An arginine on a helix of the target, a Fur family transcriptional regulator from Bacteroidota, stands out in the binding site: it forms salt bridges with two aspartates of the starting 91-residue minibinder while lying close to one of the binder's own arginines. All structures and effects described here are computed, not measured experimentally.

Target sequence: MSIEKKQTKEGIINEDFANLLRKNQLKVTQPRLRVLEIISEKTAALSQPDLEKIVGKDIDRVTLYRILGSFEEKGILHKIFDLNGTATYAICSTKCTADHHHDQHIHFICSVCNSVFCLDDVTVPKINLPKNFTLHSIAINAVGLCNDCNSSE

Starting binder sequence: PSALERRLLRELERALRRGATREQALMLDDRLDRQVFRQLMRQFGVPIIDEDPDDFFLELAGNPQARRARRQYEAFQRRLQRILDRFLNQQ

Modelled complex:
Amino acid sequence: MSIEKKQTKEGIINEDFANLLRKNQLKVTQPRLRVLEIISEKTAALSQPDLEKIVGKDIDRVTLYRILGSFEEKGILHKIFDLNGTATYAICSTKCTADHHHDQHIHFICSVCNSVFCLDDVTVPKINLPKNFTLHSIAINAVGLCNDCNSSE
Amino acid sequence: PSALERRLLRELERALRRGATREQALMLDDRLDRQVFRQLMRQFGVPIIDEDPDDFFLELAGNPQARRARRQYEAFQRRLQRILDRFLNQQ
Repeated sequence: MSIEKKQTKEGIINEDFANLLRKNQLKVTQPRLRVLEIISEKTAALSQPDLEKIVGKDIDRVTLYRILGSFEEKGILHKIFDLNGTATYAICSTKCTADHHHDQHIHFICSVCNSVFCLDDVTVPKINLPKNFTLHSIAINAVGLCNDCNSSE
Repeated sequence: PSALERRLLRELERALRRGATREQALMLDDRLDRQVFRQLMRQFGVPIIDEDPDDFFLELAGNPQARRARRQYEAFQRRLQRILDRFLNQQ
């Protein structure tokens, strides 16, 4: 079976995102593709209010809620809370699944703009556990100034 | 709107008046919409994986009763959306 791009009323379907949805037993729909496109183009994780501003009337709030929930459940997105407790979402750039979230990233939260970044290039340090402790996952939340806020100050 | 739909719209309004958070309002809206959609799946005997209304009504595209049911369901969704929008825009 060959993978090919097909033109529709709404343009060329991104077959990489379409295949990602199919692998996770999700129907390929334009709202789902649009959400993946938007999130993949941003360096910072996005909240649902962020997405609502971008899509406007094209996708309603409940549909966005369902998409984000299903993507997180399937391991397509991971959820990261900002300093105000607002959920933000980023595409899992590693081998994340619904059963296995590989939290070997540093999540950086800017204390000025409250943006959340996944620092994929930064290696999580190895930690030595006490006797009889077993490590299943590690998550590091770092707080400081992002590139833009450092430049503005 | 059906008796179920009227009851669910009142339930949403009451919960919002009690002081729901944004997340609670979205979750409740989603849950109430799913209840109506599940009733439709039972009525027509067509279960849909992921409970996608577009797939459900596409499966029944040749059925006049389903076309009427679609219009009624979409009207219910618009009423939920208006209630939710008023609540979220007043925050």

That arginine is R66, and its partners are D30 and D33 on binder helix 2. The same binder helix meets target P49, E52, R61, V62 and Y65, while helix 3 reaches the target's loop residue K27 and helix 4 lies against R61. Each mutant is compared with the parent sequence, meaning the best design up to that point.

## Mutant 1: D30E

Predicted binding with D30E worsens. Binder D30 rests against target Y65 and R66 and pairs with the arginine's charge. Glutamate keeps that charge but adds a methylene, and the mutant has no reliably modelled binding mode, which suggests that charge alone is not enough here.

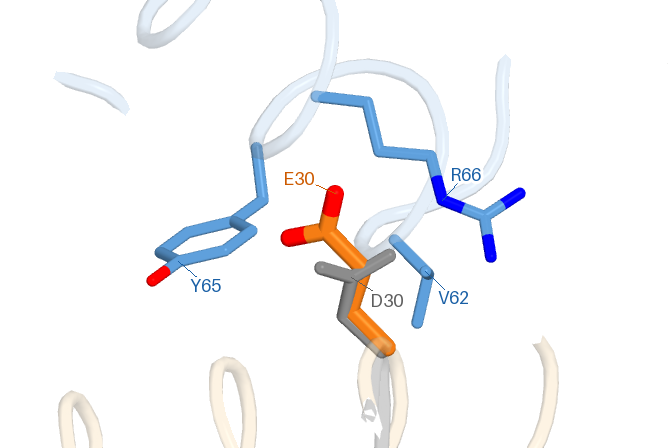
D30E laid onto the parent's pose near target V62, Y65 and R66, with the old side chain gray, the new one orange and target residues blue. Throughout, dashed lines are the polar contacts of just the one model drawn; the text goes by what most predictions agree on, which may be fewer bonds.

## Mutant 2: D30E, D33K, L84M

The D30E, D33K, L84M mutant is predicted to bind less strongly than the parent sequence. It alters both aspartates paired with target R66, as well as a helix 4 leucine against target R61. Its placement is uncertain; lysine may repel R66, but D30E is already unfavorable alone.

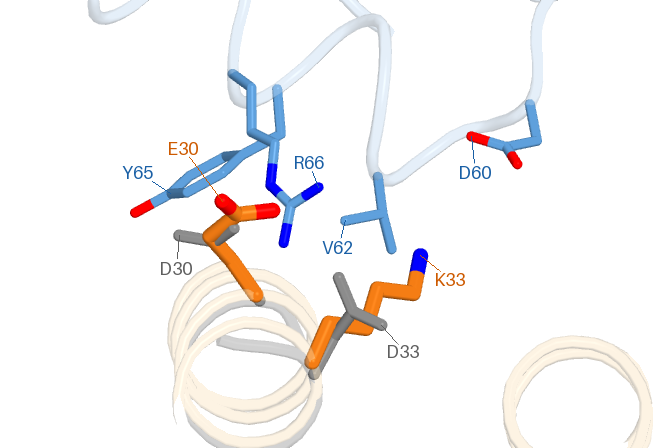
D30E and D33K laid onto the parent's pose, with target D60, V62, Y65 and R66.

## Mutant 3: D30H

D30H gives a worse predicted binder than the parent sequence. Histidine replaces the carboxylate facing target R66 with a larger, mostly neutral ring. No dependable structure emerges to separate the effect of bulk from that of charge.

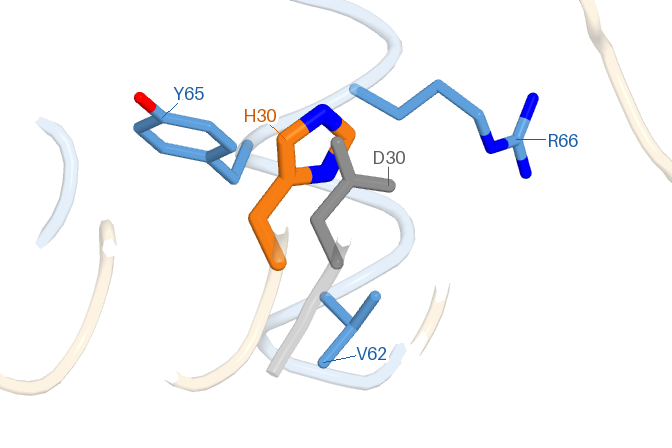
D30H beside target V62, Y65 and R66.

## Mutant 4: D30Q

D30Q is expected to make the binder inferior to the parent sequence. Glutamine can hydrogen bond, but it is longer than aspartate and cannot form the salt bridge to target R66. The complex is poorly defined, although the parallel with glutamate points to length as a liability.

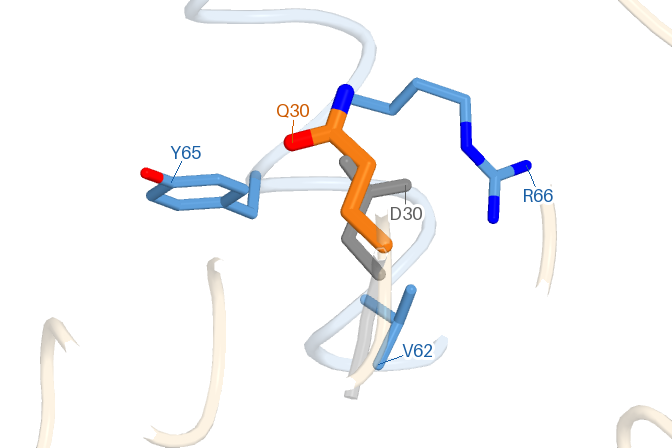
D30Q beside target V62, Y65 and R66.

## Mutant 5: R22M, M27Y, R34Y

Computed binding with R22M, M27Y and R34Y worsens. On helix 2, R22 lies against target P49 and pairs with E52, while binder M27 only grazes target Y65. Removing binder arginines near target R61 and R66 should ease repulsion, but it sacrifices the E52 salt bridge. With the new arrangement uncertain, no single change can be blamed.

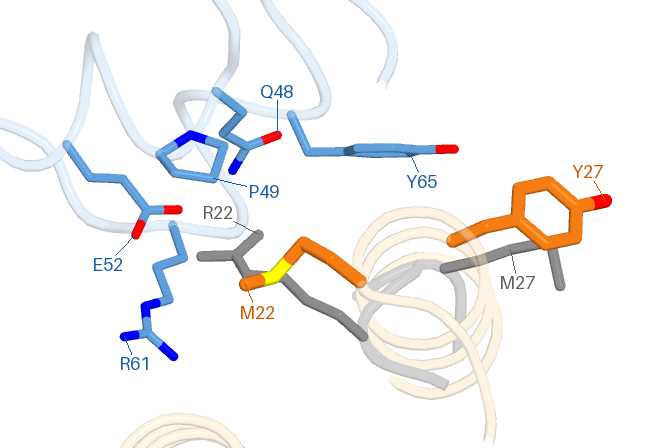
R22M and M27Y with target Q48, P49, E52, R61 and Y65.

## Mutant 6: D50W, Q81N, D85Q

The D50W, Q81N, D85Q mutant is modelled as binding less strongly than the parent sequence. Binder loop residue D50 skims target Q25 and K27; on helix 4, Q81 skims target D60 and R61, and D85 pairs with R61. Losing two acids near basic residues is a plausible cost, but the changes are not separated and their new contacts are unresolved.

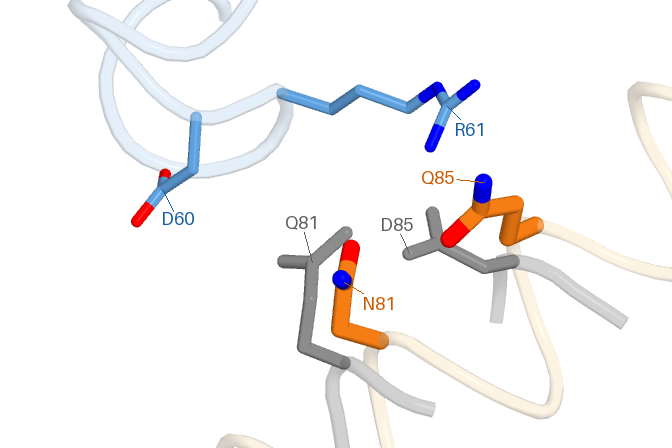
Q81N and D85Q with target D60 and R61.

## Mutant 7: D30F

D30F yields a worse predicted binder than the parent sequence. Phenylalanine could in principle stack on target Y65 or R66 in place of the aspartate's contacts, yet no convincing complex results. The ring may be too large for this position.

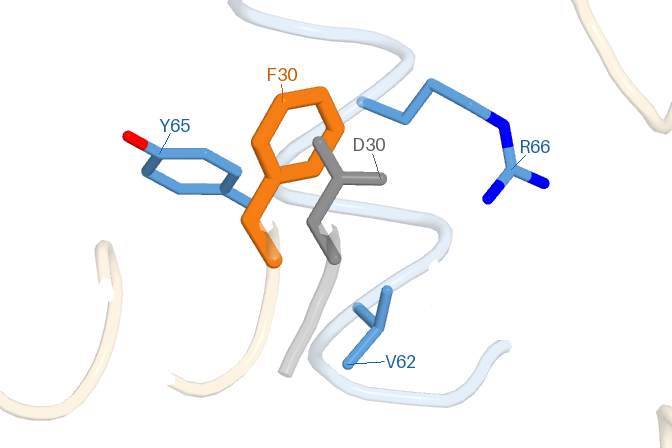
D30F beside target V62, Y65 and R66.

## Mutant 8: D33Y

D33Y is expected to leave the binder inferior to the parent sequence. It exchanges a salt bridge partner of target R66 for a bulky aromatic group. The mutant cannot be placed with confidence, so poor accommodation of the ring is only a possible explanation.

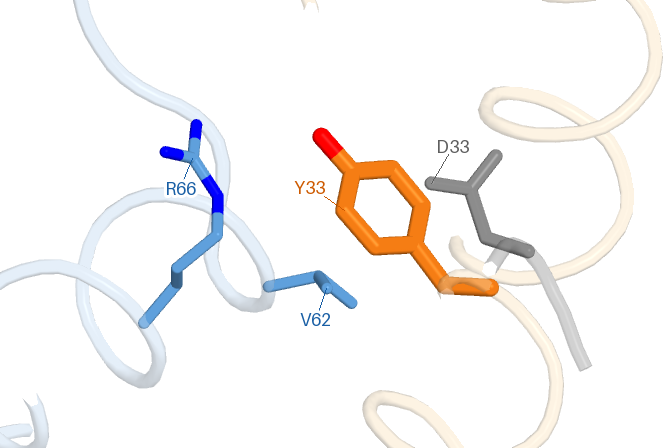
D33Y with target V62 and R66.

## Mutant 9: D30V

Predicted binding with D30V holds. Valine keeps the contact with target Y65 and gives up those with R66. Elsewhere, binder D54 and D55 gain salt bridges to target R66 and R32 respectively, and binder E59 meets target K27. Compactness thus seems to matter more than charge at position 30, perhaps because helix 3 can compensate. The starting design remains the parent sequence.

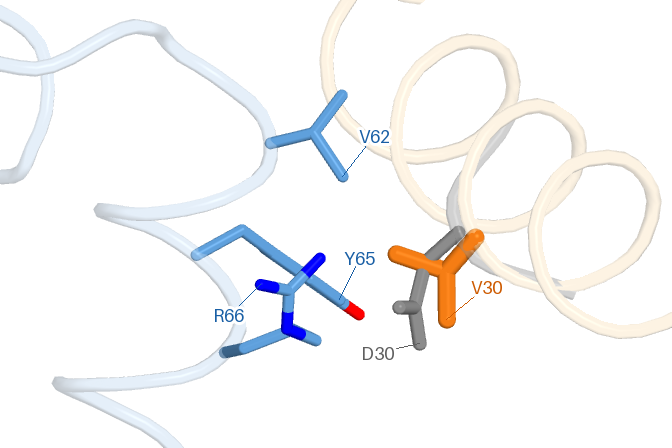
D30V beside target V62, Y65 and R66.

## Mutant 10: D29M, D52N, L84F

The D29M, D52N, L84F mutant is predicted to bind more strongly than the parent sequence. On helix 2, M29 adds target R61 to the V62 contact made by aspartate. Binder F84 lies against R61 as leucine did, and loop position 52 shifts its faint contact from target K27 to R32. Binder Q81 now rests on R61 and hydrogen bonds to it, binder L88 leaves it, and D30 gains a backbone hydrogen bond with target R66.

An aromatic ring suits the flat, charged end of an arginine, though no change can be credited separately. All three are carried forward.

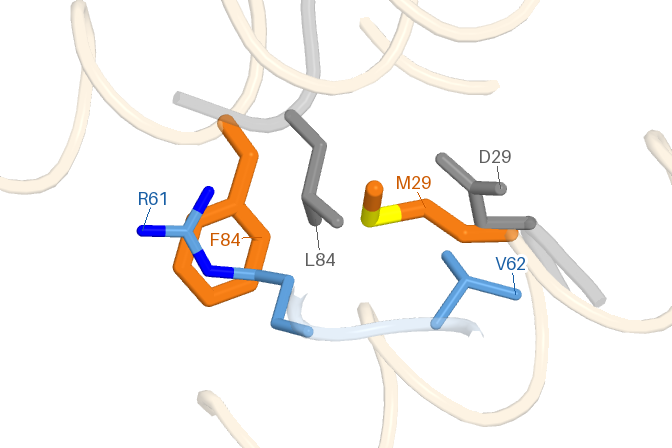
D29M and L84F with target R61 and V62.

## Mutant 11: M29Q

M29Q gives a better predicted binder than the parent sequence. Glutamine retains the contact with target V62 but not R61, and the two hydrogen bonds just gained disappear. In exchange, binder D50 pairs with target K27, binder P53 settles against target R66, and binder D54 hydrogen bonds to target T63. The benefit may therefore come from a shift across the interface. Q29 joins the parent sequence.

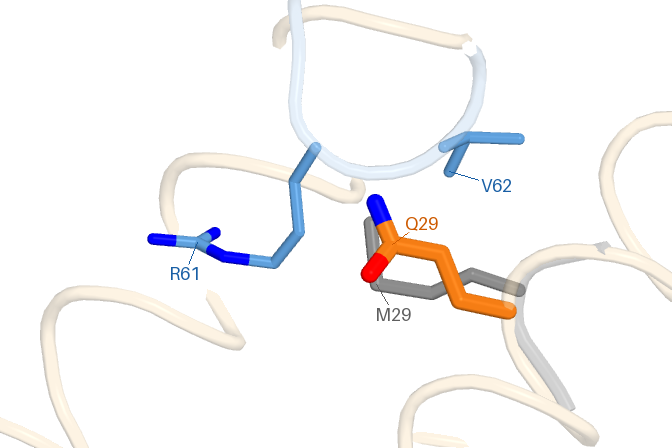
M29Q with target R61 and V62.

## Mutant 12: Q81N

Q81N is expected to make the binder superior to the parent sequence. Where glutamine only brushes target D60 and R61, asparagine hydrogen bonds to both. An amide can both donate and accept, and the shorter side chain apparently positions it better. The change is kept; its presence in the unfavorable mutant 6 shows that a combination says little about each member.

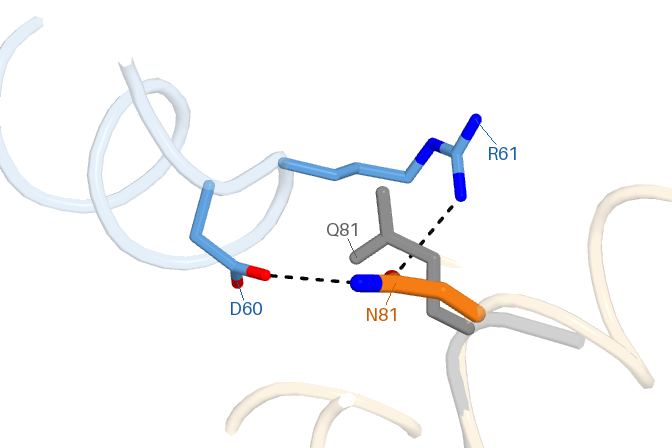
Q81N with target D60 and R61.

## Mutant 13: D33L

Computed binding with D33L holds. Leucine trades the salt bridge with target R66 for a nonpolar contact with V62, while binder Y73 gains a hydrogen bond to R66 and binder Q77 meets target D60. These gains seem to offset the loss, and the parent sequence retains D33.

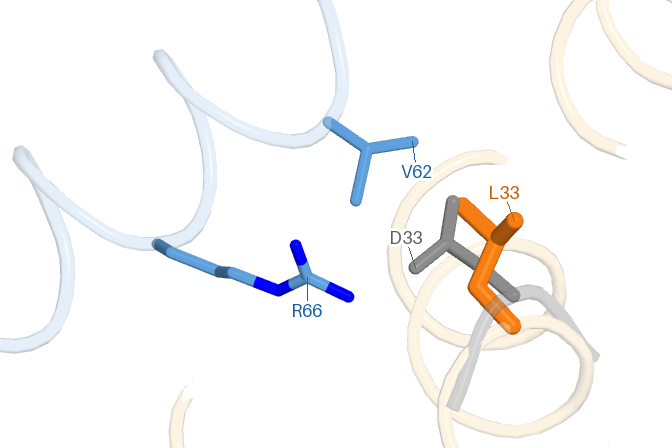
D33L with target V62 and R66.

## Mutant 14: R34D, D55E, N81K

The R34D, D55E, N81K mutant is predicted to bind far less strongly than the parent sequence. R34D removes a positive charge near target R66, but D55E lengthens an acid fitted against target K27 and R32, and N81K replaces the amide bonded to target D60 and R61. Either of the last two could be costly, though there is no trustworthy structure to show how.

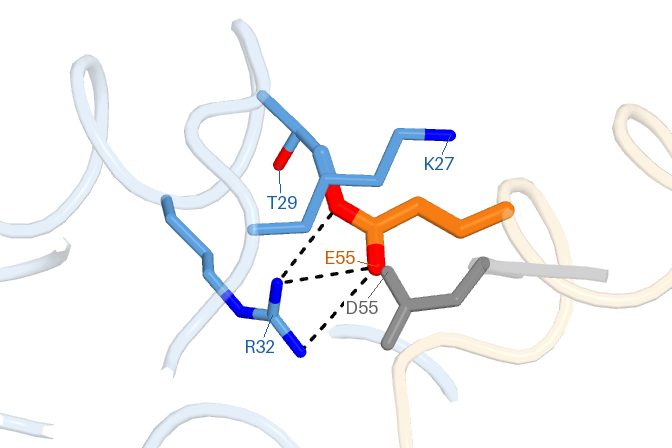
D55E with target K27, T29 and R32.

## Mutant 15: N81T

N81T yields a far worse predicted binder than the parent sequence. Threonine hardly reaches target D60 and R61, and both hydrogen bonds vanish. Binder P53 and D54 also lose their respective contacts with target R66 and T63, although binder D30 and E51 gain backbone hydrogen bonds with R66. A short, branched alcohol appears unable to stand in for the amide.

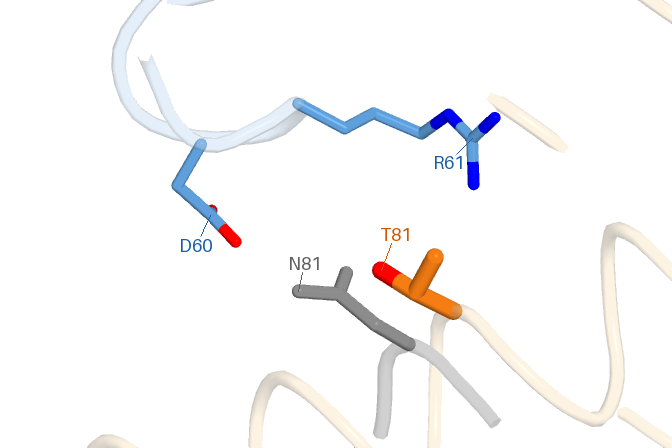
N81T with target D60 and R61.

## Mutant 16: Q29M, L32N, D54E

Q29M, L32N and D54E are expected to leave the binder on par with the parent sequence. Methionine lies against target R61 and V62, which glutamine now only grazes, and position 32 makes no lasting target contact in either form. On helix 3, E54 reproduces the aspartate's interactions with target T63 and R66. Binder L26 loses contact with target Q48. The contacts do not explain why restoring methionine carries no net cost here, and none of the changes is kept.

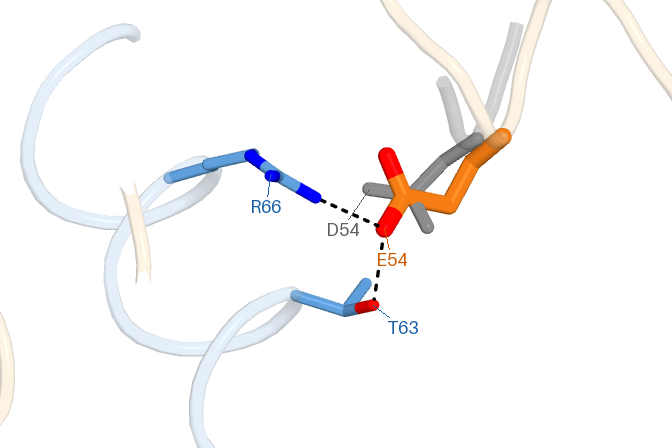
D54E with target T63 and R66.

## Mutant 17: Q77H

Predicted binding with Q77H holds. On helix 4, histidine turns marginal contacts with target D60 and V62 into close ones and hydrogen bonds to D60. However, binder L58 parts from target T29, which may cancel the local gain. The parent sequence keeps Q77.

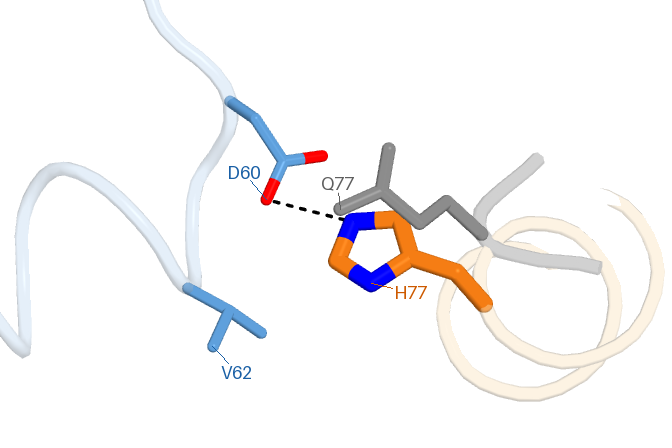
Q77H with target D60 and V62.

## Mutant 18: R34A, D55M, E59K

The R34A, D55M, E59K mutant is modelled as binding far less strongly than the parent sequence. Binder D55 and E59 both lie against target K27 and form salt bridges with R32 and K27 respectively. Removing both acids and adding a lysine probably outweighs any relief from R34A near target R66, although the mutant's geometry is uncertain.

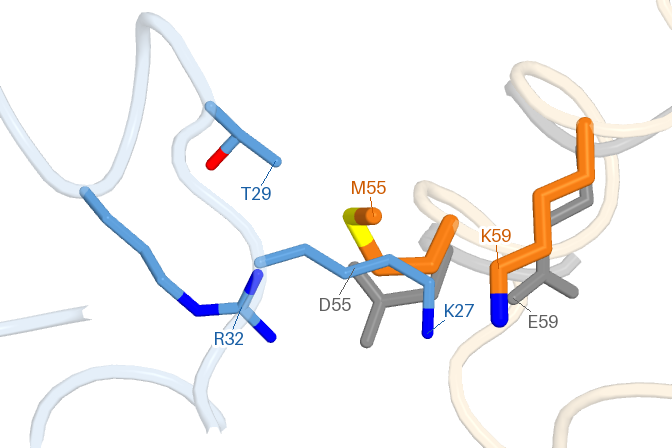
D55M and E59K laid onto the parent's pose, with target K27, T29 and R32.

## The resulting design

The best design overall is mutant 12, which carries D29Q, D52N, Q81N and L84F. Its interface is confidently modelled, and it is predicted to bind far better than the start.

Final binder sequence: PSALERRLLRELERALRRGATREQALMLQDRLDRQVFRQLMRQFGVPIIDENPDDFFLELAGNPQARRARRQYEAFQRRLNRIFDRFLNQQ

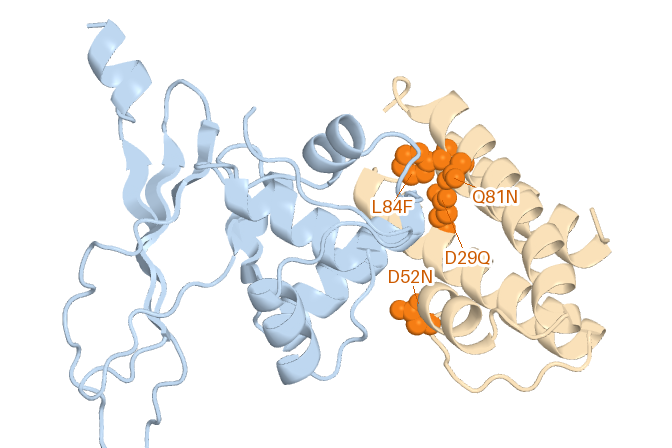
The final complex, with the target pale blue, the binder pale orange and side chains that differ from the start as orange spheres.

The predictions favor a binder that meets this largely basic site with well-placed acids: D30, D33 and D54 for target R66, D50 and E59 for K27, D55 for R32, and D85 for R61. Binder R22 supplies the opposite charge for target E52. Nonpolar side chains complete the surface, with binder L26 against target Q48, R61 and Y65, binder P53 against R66, L58 against T29, and F84 against R61.

The clearest individual preferences are for asparagine at binder position 81, where it bridges target D60 and R61, and for a compact residue, aspartate or valine, at 30. Glutamine is favored over methionine at 29 when changed alone, while leucine at 33 and histidine at 77 are tolerated without benefit. The predictions disfavor longer or ring-bearing side chains at 30, tyrosine at 33 and threonine at 81. On the weaker evidence of combined changes, they also argue against stripping away the acids that face target K27, R32 and R61, or placing lysines beside the target's basic residues.